Changes to a minibinder against a Bacteroidales WG repeat protein

The target is a WG repeat-containing protein from Bacteroidales.

Target sequence: MKHFILSLLLLASGLSVWAEYPRPSQAVNGKYGYYSSTGNVEIRPRYDNALDFREGFAPVEIRGKWGFINLQGRTIAKCQYQEVRNFNYGYAVVRKDNKWGVIDTDGKEVVPCVFDDLGQLSDVTSVVKKYTPVVGEQALQLQQDSVAAK

Starting minibinder: MSRSKNLLSNPNGIKGIIVVARSRDQAKRFKAALKKKGLDVTVELLWDGADDDDDGDEPPDTVYLRVSPNDGDEAVLEAAIEAYFEVVDAD

Predicted complex (target, then binder):
């Protein structure tokens, strides 16, 4: 009974409650799209390679470069990376110009691609915190500057 | 032939096959080829036009079709795949 109620609430929010993400599979022309467990095409077959969804995001490849899409098939990170890892706890490790960095679920490089060694990102959360400025202090300073100028 | 067998032998619950035509004319010729071969299939339009996401490079009038066997006999899908490649290879 409780499981059915939760399922109805998630459907009303536009989230799938069936626990299965669509799976990558090829169209006749060899391009990858994403298909539901019932065989319906959920995301158009347009990728040269595609991996399973994790945390609501999937790595996709066009012309040798990797990016990410969400469950609606919208590109959250353009296919620009040489190498990517799956999203884990809201972050994905990416490689561009032979350097490692980190993106968030909006595809923003919250850690720029500046690290030579993947081991420097073994604790992603700690590295992200070091690269996240104290936004409250910055906003307060801008507000103070704005008042002073008036 | 191995092209068509590989695609048919790796279905993840896919109902029929998914055909991508690079133009509306190619889609029209594919449908005509299916009729000429007398294949007992249903052709469903999934999308008409490329995704407007600028990350892809498919032509703007790309057409996405699903071809399904009417009586559940998936053997006709091999002939449908051959018809697709005959049309594509002629371009």
């Amino acid at each position: 009974m409780k499981h059915f109620i939760l399922s109805l609430l998630l459907l009303a929010s536009g989230l799938s409650v069936w626990a299965e993400y669509p799976r990558p599979s090829q169209a006749v022309n060899g391009k990858y799209g994403y298909y539901s467990s019932t065989g319906n095409v959920e995301i158009r077959p347009r990728y040269d390679n595609a991996l399973d969804f994790r945390e609501g995001f999937a790595p996709v490849e066009i012309r040798g470069k990797w990016g990410f899409i969400n469950l609606q098939g919208r590109t959250i990170a353009k296919c620009q990376y040489q190498e990517v890892r799956n999203f884990n706890y809201g972050y994905a490790v990416v490689r561009k110009d032979n350097k490692w960095g980190v993106i968030d679920t909006d595809g923003k490089e919250v850690v720029p691609c500046v690290f030579d060694d993947l081991g420097q990102l073994s604790d992603v959360t700690s590295v992200v915190k070091k690269y996240t400025p104290v936004v409250g202090e910055q906003a307060l300073q801008l507000q103070q500057d704005s008042v002073a100028a008036k | 032939m191995s092209r068509s067998k590989n695609l048919l032998s790796n279905p993840n619950g896919i109902k029929g096959i998914i055909v991508v035509a690079r133009s509306r004319d190619q889609a029209k010729r594919f449908k005509a080829a299916l009729k000429k071969k007398g294949l007992d299939v249903t052709v469903e339009l999934l999308w008409d036009g490329a995704d407007d996401d600028d990350d892809g490079d498919e032509p703007p009038d790309t057409v996405y079709l699903r071809v399904s066997p009417n009586d559940g006999d998936e053997a006709v899908l091999e002939a449908a795949i051959e018809a697709y490649f005959e049309v594509v290879d002629a371009d």

All structures and effects on binding described here are computed predictions, not measurements.

The first candidate carries P11E/D55E in the binder's loops. P11 has no steady partner, while D55 rests against target K78 and C79 and hydrogen bonds to the C79 backbone. The candidate is predicted to bind more tightly and becomes the template, the design on which further changes are made. E55 keeps those contacts and adds a hydrogen bond from its backbone to target R63, while E11 grazes target R23. Better anchoring of the acidic loop around E55 may explain the gain, though neither change is tested alone.

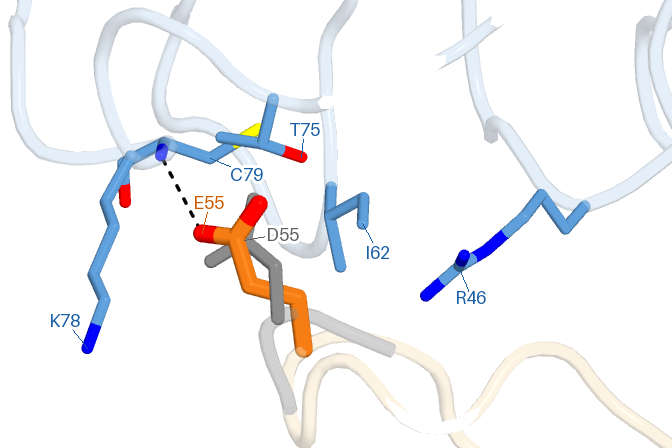
D55E near target R46, I62, T75, K78 and C79, with the old side chain gray, the new one orange and target residues blue. Throughout, dashed lines are the polar contacts of just the one model drawn; a bond that most other predictions lack is treated as absent in the text.

R66H replaces an arginine in the binder's third strand that hydrogen bonds to the backbone of target G39. This candidate is predicted to bind more weakly, so the template stays. Histidine finds no lasting contact and the binder shifts, perhaps because the shorter side chain cannot reach G39.

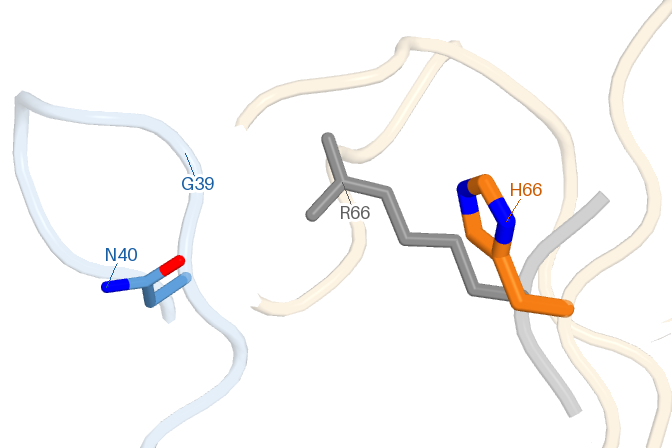
R66H beside target G39 and N40.

In N12K/I17F/W47E/F85W, the original loop residue N12 skims target S36, S37 and G39. Binder I17 (first strand) and F85 (second helix) press on target V28, and W47 (second strand) lies against target V41 and R44. Predicted to bind far more weakly, the candidate is dropped. The binder shifts, and although F17 and W85 still meet V28, K12 and E47 hold nothing steadily. Losing the broad tryptophan ring is a plausible cause, but the other changes may contribute.

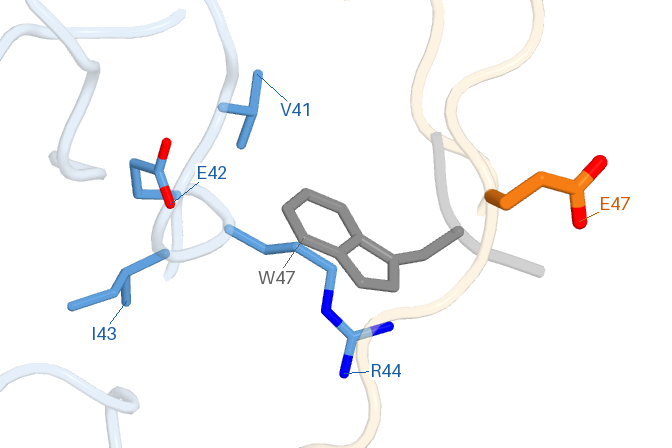
W47E with target V41, E42, I43 and R44.

A50D/E58D alters the acidic loop, where A50 brushes target R44 and E58 leans on target R46. The pair is predicted to bind more weakly and is not kept. D50 has no stable partner, D58 only grazes target P45 and R46, and binder I18 and W47 lose their packing against target V41. Aspartate keeps the charge at position 58 but may be too short to lie along R46.

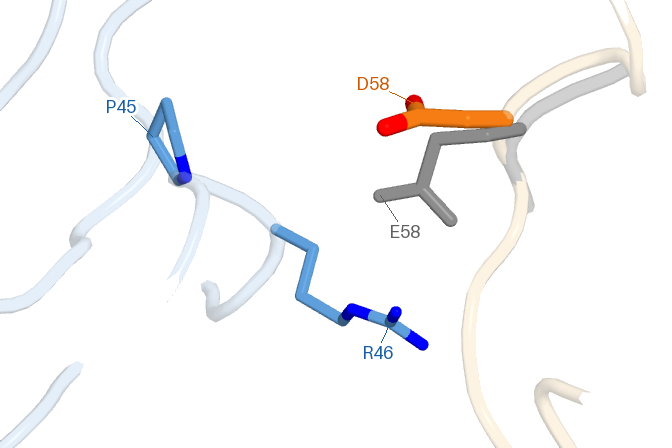
E58D next to target P45 and R46.

E58D/R66E changes the residues that meet target R46 and the G39 backbone, respectively. The template stands, as this candidate is predicted to bind more weakly. D58 scarcely reaches R46, and E66 makes no steady contact. Like histidine, glutamate fails to replace the arginine's hydrogen bond, which may add to any cost of shortening residue 58.

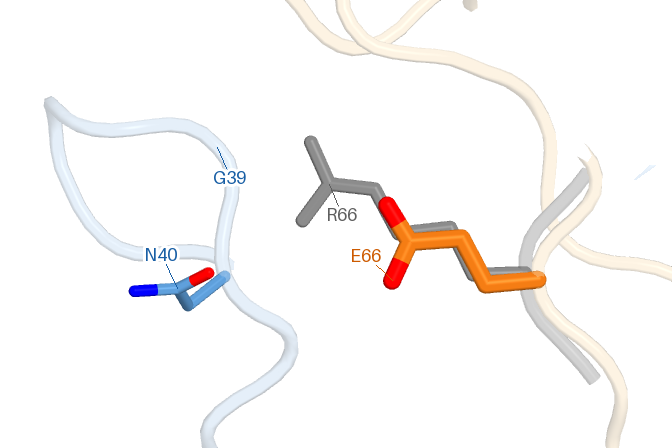
R66E beside target G39 and N40.

N12Y/D51E/D57E/E58N changes four loop residues. N12 lightly touches target S36, S37 and G39, D51 forms salt bridges with target R44 and R46, D57 pairs with target R63, and E58 rests on R46. The result is predicted to bind far more weakly and is set aside. Y12 settles against target R23, and E57 keeps its bridge while meeting target I62, but E51 and N58 make only glancing contacts. The lost bridges at position 51 are a likely cause, suggesting that the placement of the charge matters.

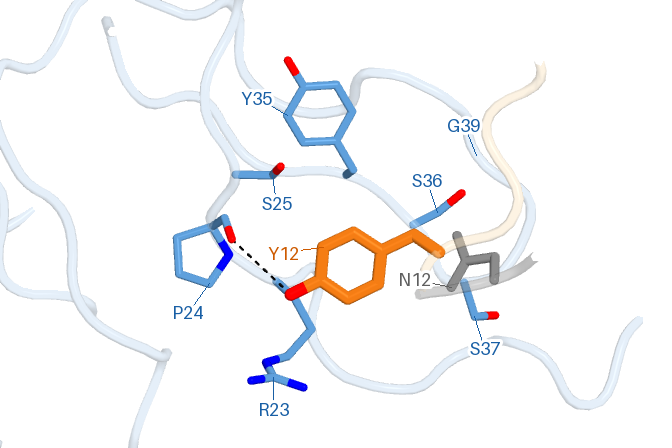
N12Y among target R23, P24, S25, Y35, S36, S37 and G39.

L8K/G16Q/D52E/D57S also changes four loop residues, of which only D57 has a steady partner, target R63. This candidate is predicted to bind more tightly and becomes the template. K8 hydrogen bonds to target S25 and lies against Y35, while Q16 bonds to the target G39 backbone as binder R66 lets go of it. S57 gives up the salt bridge and meets target I62, the backbone of binder G56 picks up R63, and E52 remains free. The added hydrogen bonds and packing may outweigh what is lost, though no single change can take the credit.

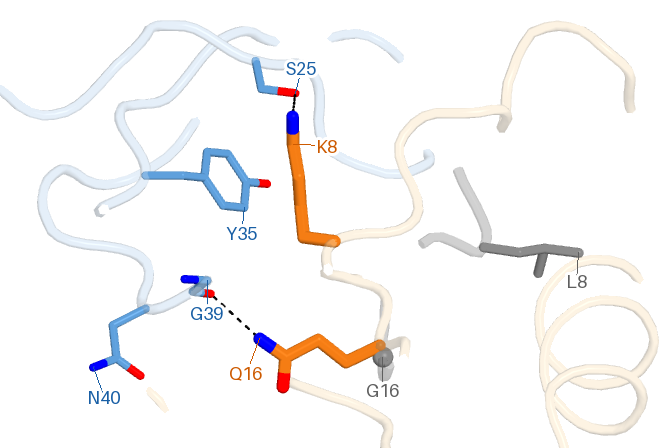
L8K/G16Q with target S25, Y35, G39 and N40, the old binder overlaid on the new pose.

E11P/Q16G/E55D/S57D restores four starting residues. In the template, E11 packs and pairs backbones with target T38, Q16 bonds to target G39, E55 engages target I62, R63, K78 and C79, and S57 also meets I62. The reversal is predicted to bind more weakly and is discarded. P11 and G16 lose their partners, and D55 keeps only K78 and the C79 backbone bond. Although D57 regains its salt bridge to R63, this apparently does not repay the lost packing and hydrogen bonds.

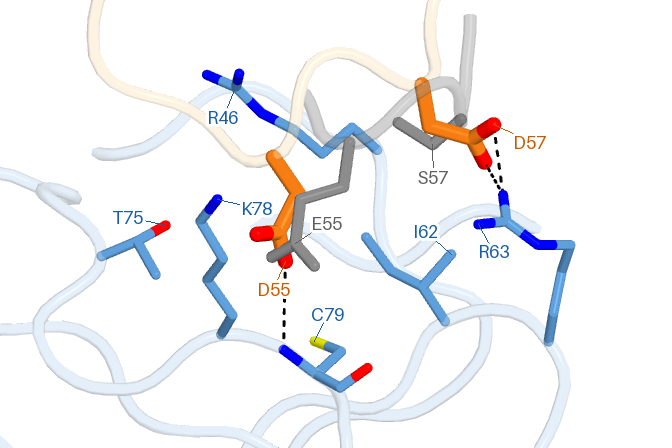
E55D/S57D near target R46, I62, R63, T75, K78 and C79.

V20Y/W47I changes two strand residues: V20 sits against target N29, and W47 covers target V41 and R44. The candidate is predicted to bind far more weakly, leaving the template in place. It cannot be placed reliably on the target, so its contacts are unknown. Tyrosine may crowd N29, or isoleucine may cover too little of the tryptophan's site.

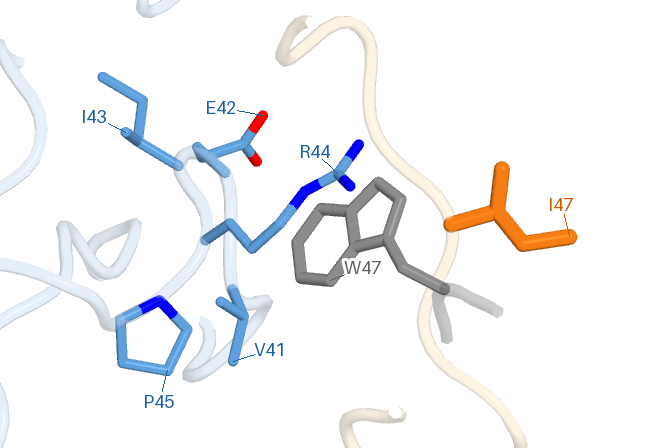
W47I overlaid on the template's pose, with target V41, E42, I43, R44 and P45.

With N6S/E11Q/I17K/R66T, the residues replaced are N6, which grazes target Q26 and A27; E11, which holds target T38; I17, which presses on target V28; and R66, now only skimming target G39, N40 and V41. This combination is predicted to bind far more weakly and is dropped. No dependable arrangement emerges. A charged lysine facing the nonpolar V28 is one possible cause among several.

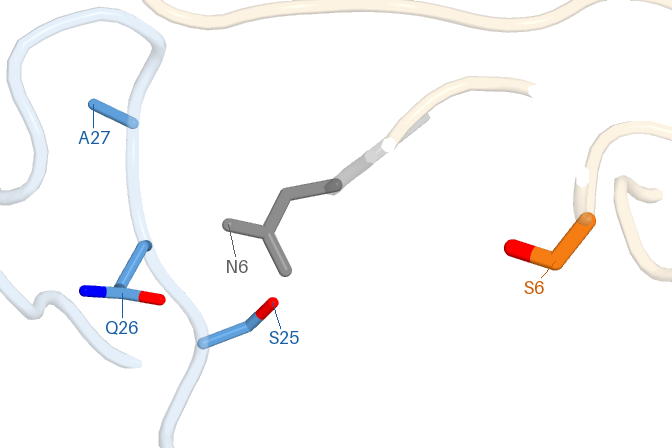
N6S overlaid on the template's pose, with target S25, Q26 and A27.

V19L enlarges a first-strand residue that only brushes target V28. The candidate is predicted to bind far more weakly and is not kept. Its position on the target is uncertain, and so slight an original contact does not explain the loss. Leucine, larger and less inclined to form strands than valine, may disturb the binder's own packing.

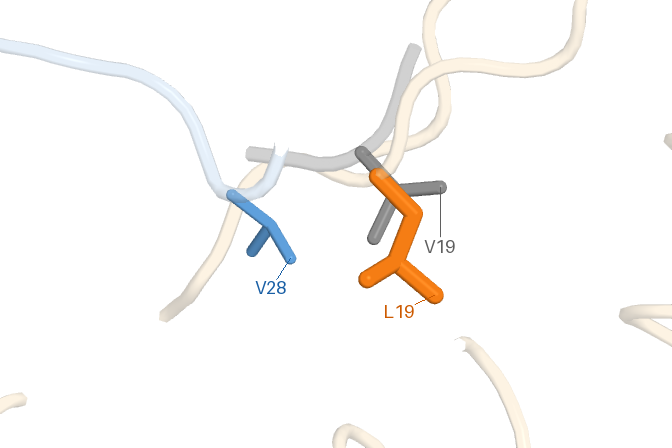
V19L overlaid on the template's pose, beside target V28.

F85Y adds a hydroxyl to a second-helix ring that rests on target V28. It is predicted to bind about as tightly as the template, which is retained. Y85 keeps the packing and hydrogen bonds to the V28 backbone, a gain perhaps offset by the cost of taking the hydroxyl out of water.

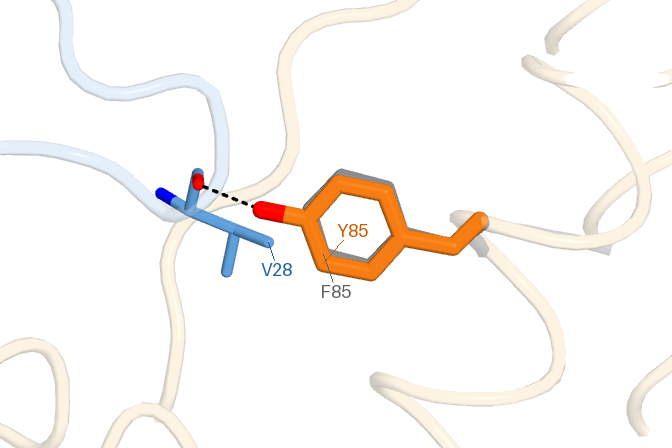
F85Y beside target V28.

In I18V/D51E/R66N/Y84K, the original first-strand I18 nestles against target A27, Y35 and V41 and pairs backbones with V28. D51 lies against target R44 and R46, forming a salt bridge with the former, R66 skims target G39 to V41, and second-helix Y84 covers target V28 and N29. Predicted to bind far more weakly, this candidate is set aside. It has no reliable placement, so the cause is unresolved, but reduced nonpolar packing and a displaced charge are both plausible.

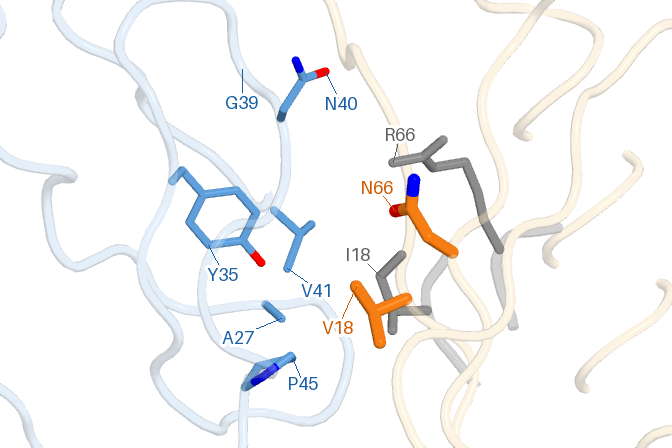
I18V/R66N with target A27, Y35, G39, N40, V41 and P45.

D48E lengthens a second-strand residue with no steady target contact. The candidate is predicted to bind more tightly and becomes the template. E48 has no partner either, but binder D53 gains a hydrogen bond to target T75, and binder S57 gains one to the target R46 backbone. The effect seems indirect, perhaps through better seating of the adjoining acidic loop.

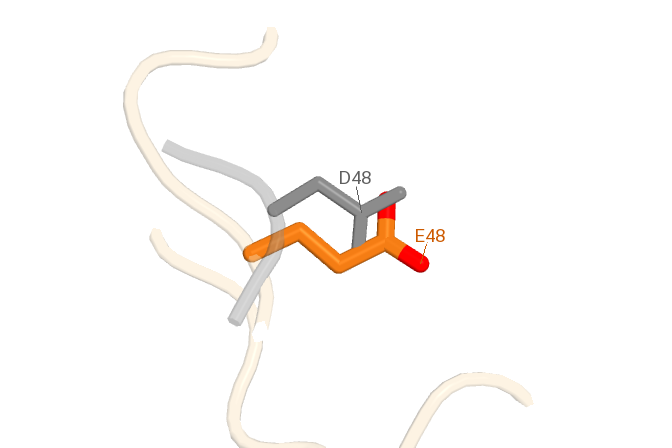
D48E, with no target residue near enough to be drawn.

V19L/E86D changes the valine that grazes target V28 and a second-helix glutamate with no steady partner. The pair is predicted to bind far more weakly and is discarded. L19 now sits against V28 and D86 stays free, but binder W47 loses target E42 and binder S57 loses its bond to target R46. Since V19L alone is also costly, leucine is the likely cause despite its closer contact.

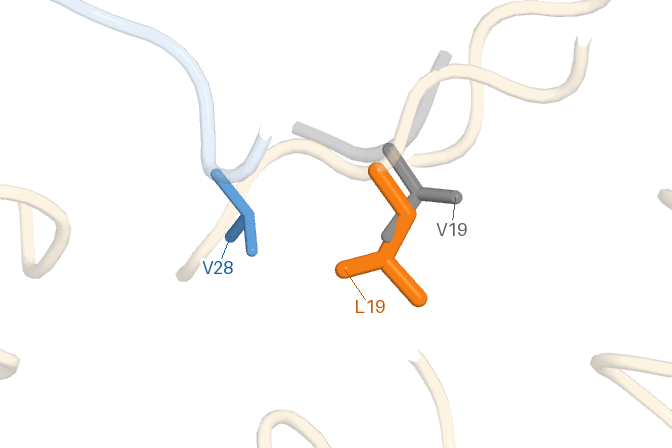
V19L beside target V28.

The best design carries L8K/P11E/G16Q/D48E/D52E/D55E/D57S and is predicted to bind far more tightly than the start, with a confidently modelled interface.

Final sequence: MSRSKNLKSNENGIKQIIVVARSRDQAKRFKAALKKKGLDVTVELLWEGADEDDEGSEPPDTVYLRVSPNDGDEAVLEAAIEAYFEVVDAD

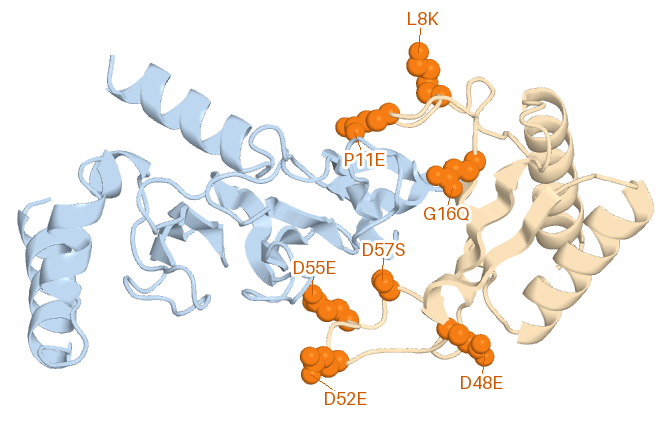
The final complex, with the target pale blue, the binder pale orange and side chains that differ from the start as orange spheres.

The predictions favor a binder that surrounds target V28 with nonpolar and aromatic side chains, here I17, I81, Y84 and F85, with tyrosine tolerated at 85. Binder I18 pairs backbones with V28, V20 meets target N29, the large ring of W47 spans target V41 to R44, and Y64 covers target R44 and P45. A hydrogen bond donor that reaches the target G39 backbone, first R66 and later Q16, also appears useful.

The target's basic surface favors a precisely placed acidic loop. Binder D51 pairs with target R44 and R46, E52 and D53 with target R74, and E55 lies against target I62, K78 and C79. Binder S57 and E58 engage R46, while E48 seems to help indirectly. The predictions argue against leucine at binder position 19 and against leaving target G39 without a partner. Less certainly, because these changes come in groups, they disfavor replacing binder W47, lengthening D51, shortening E58 or setting lysine against target V28.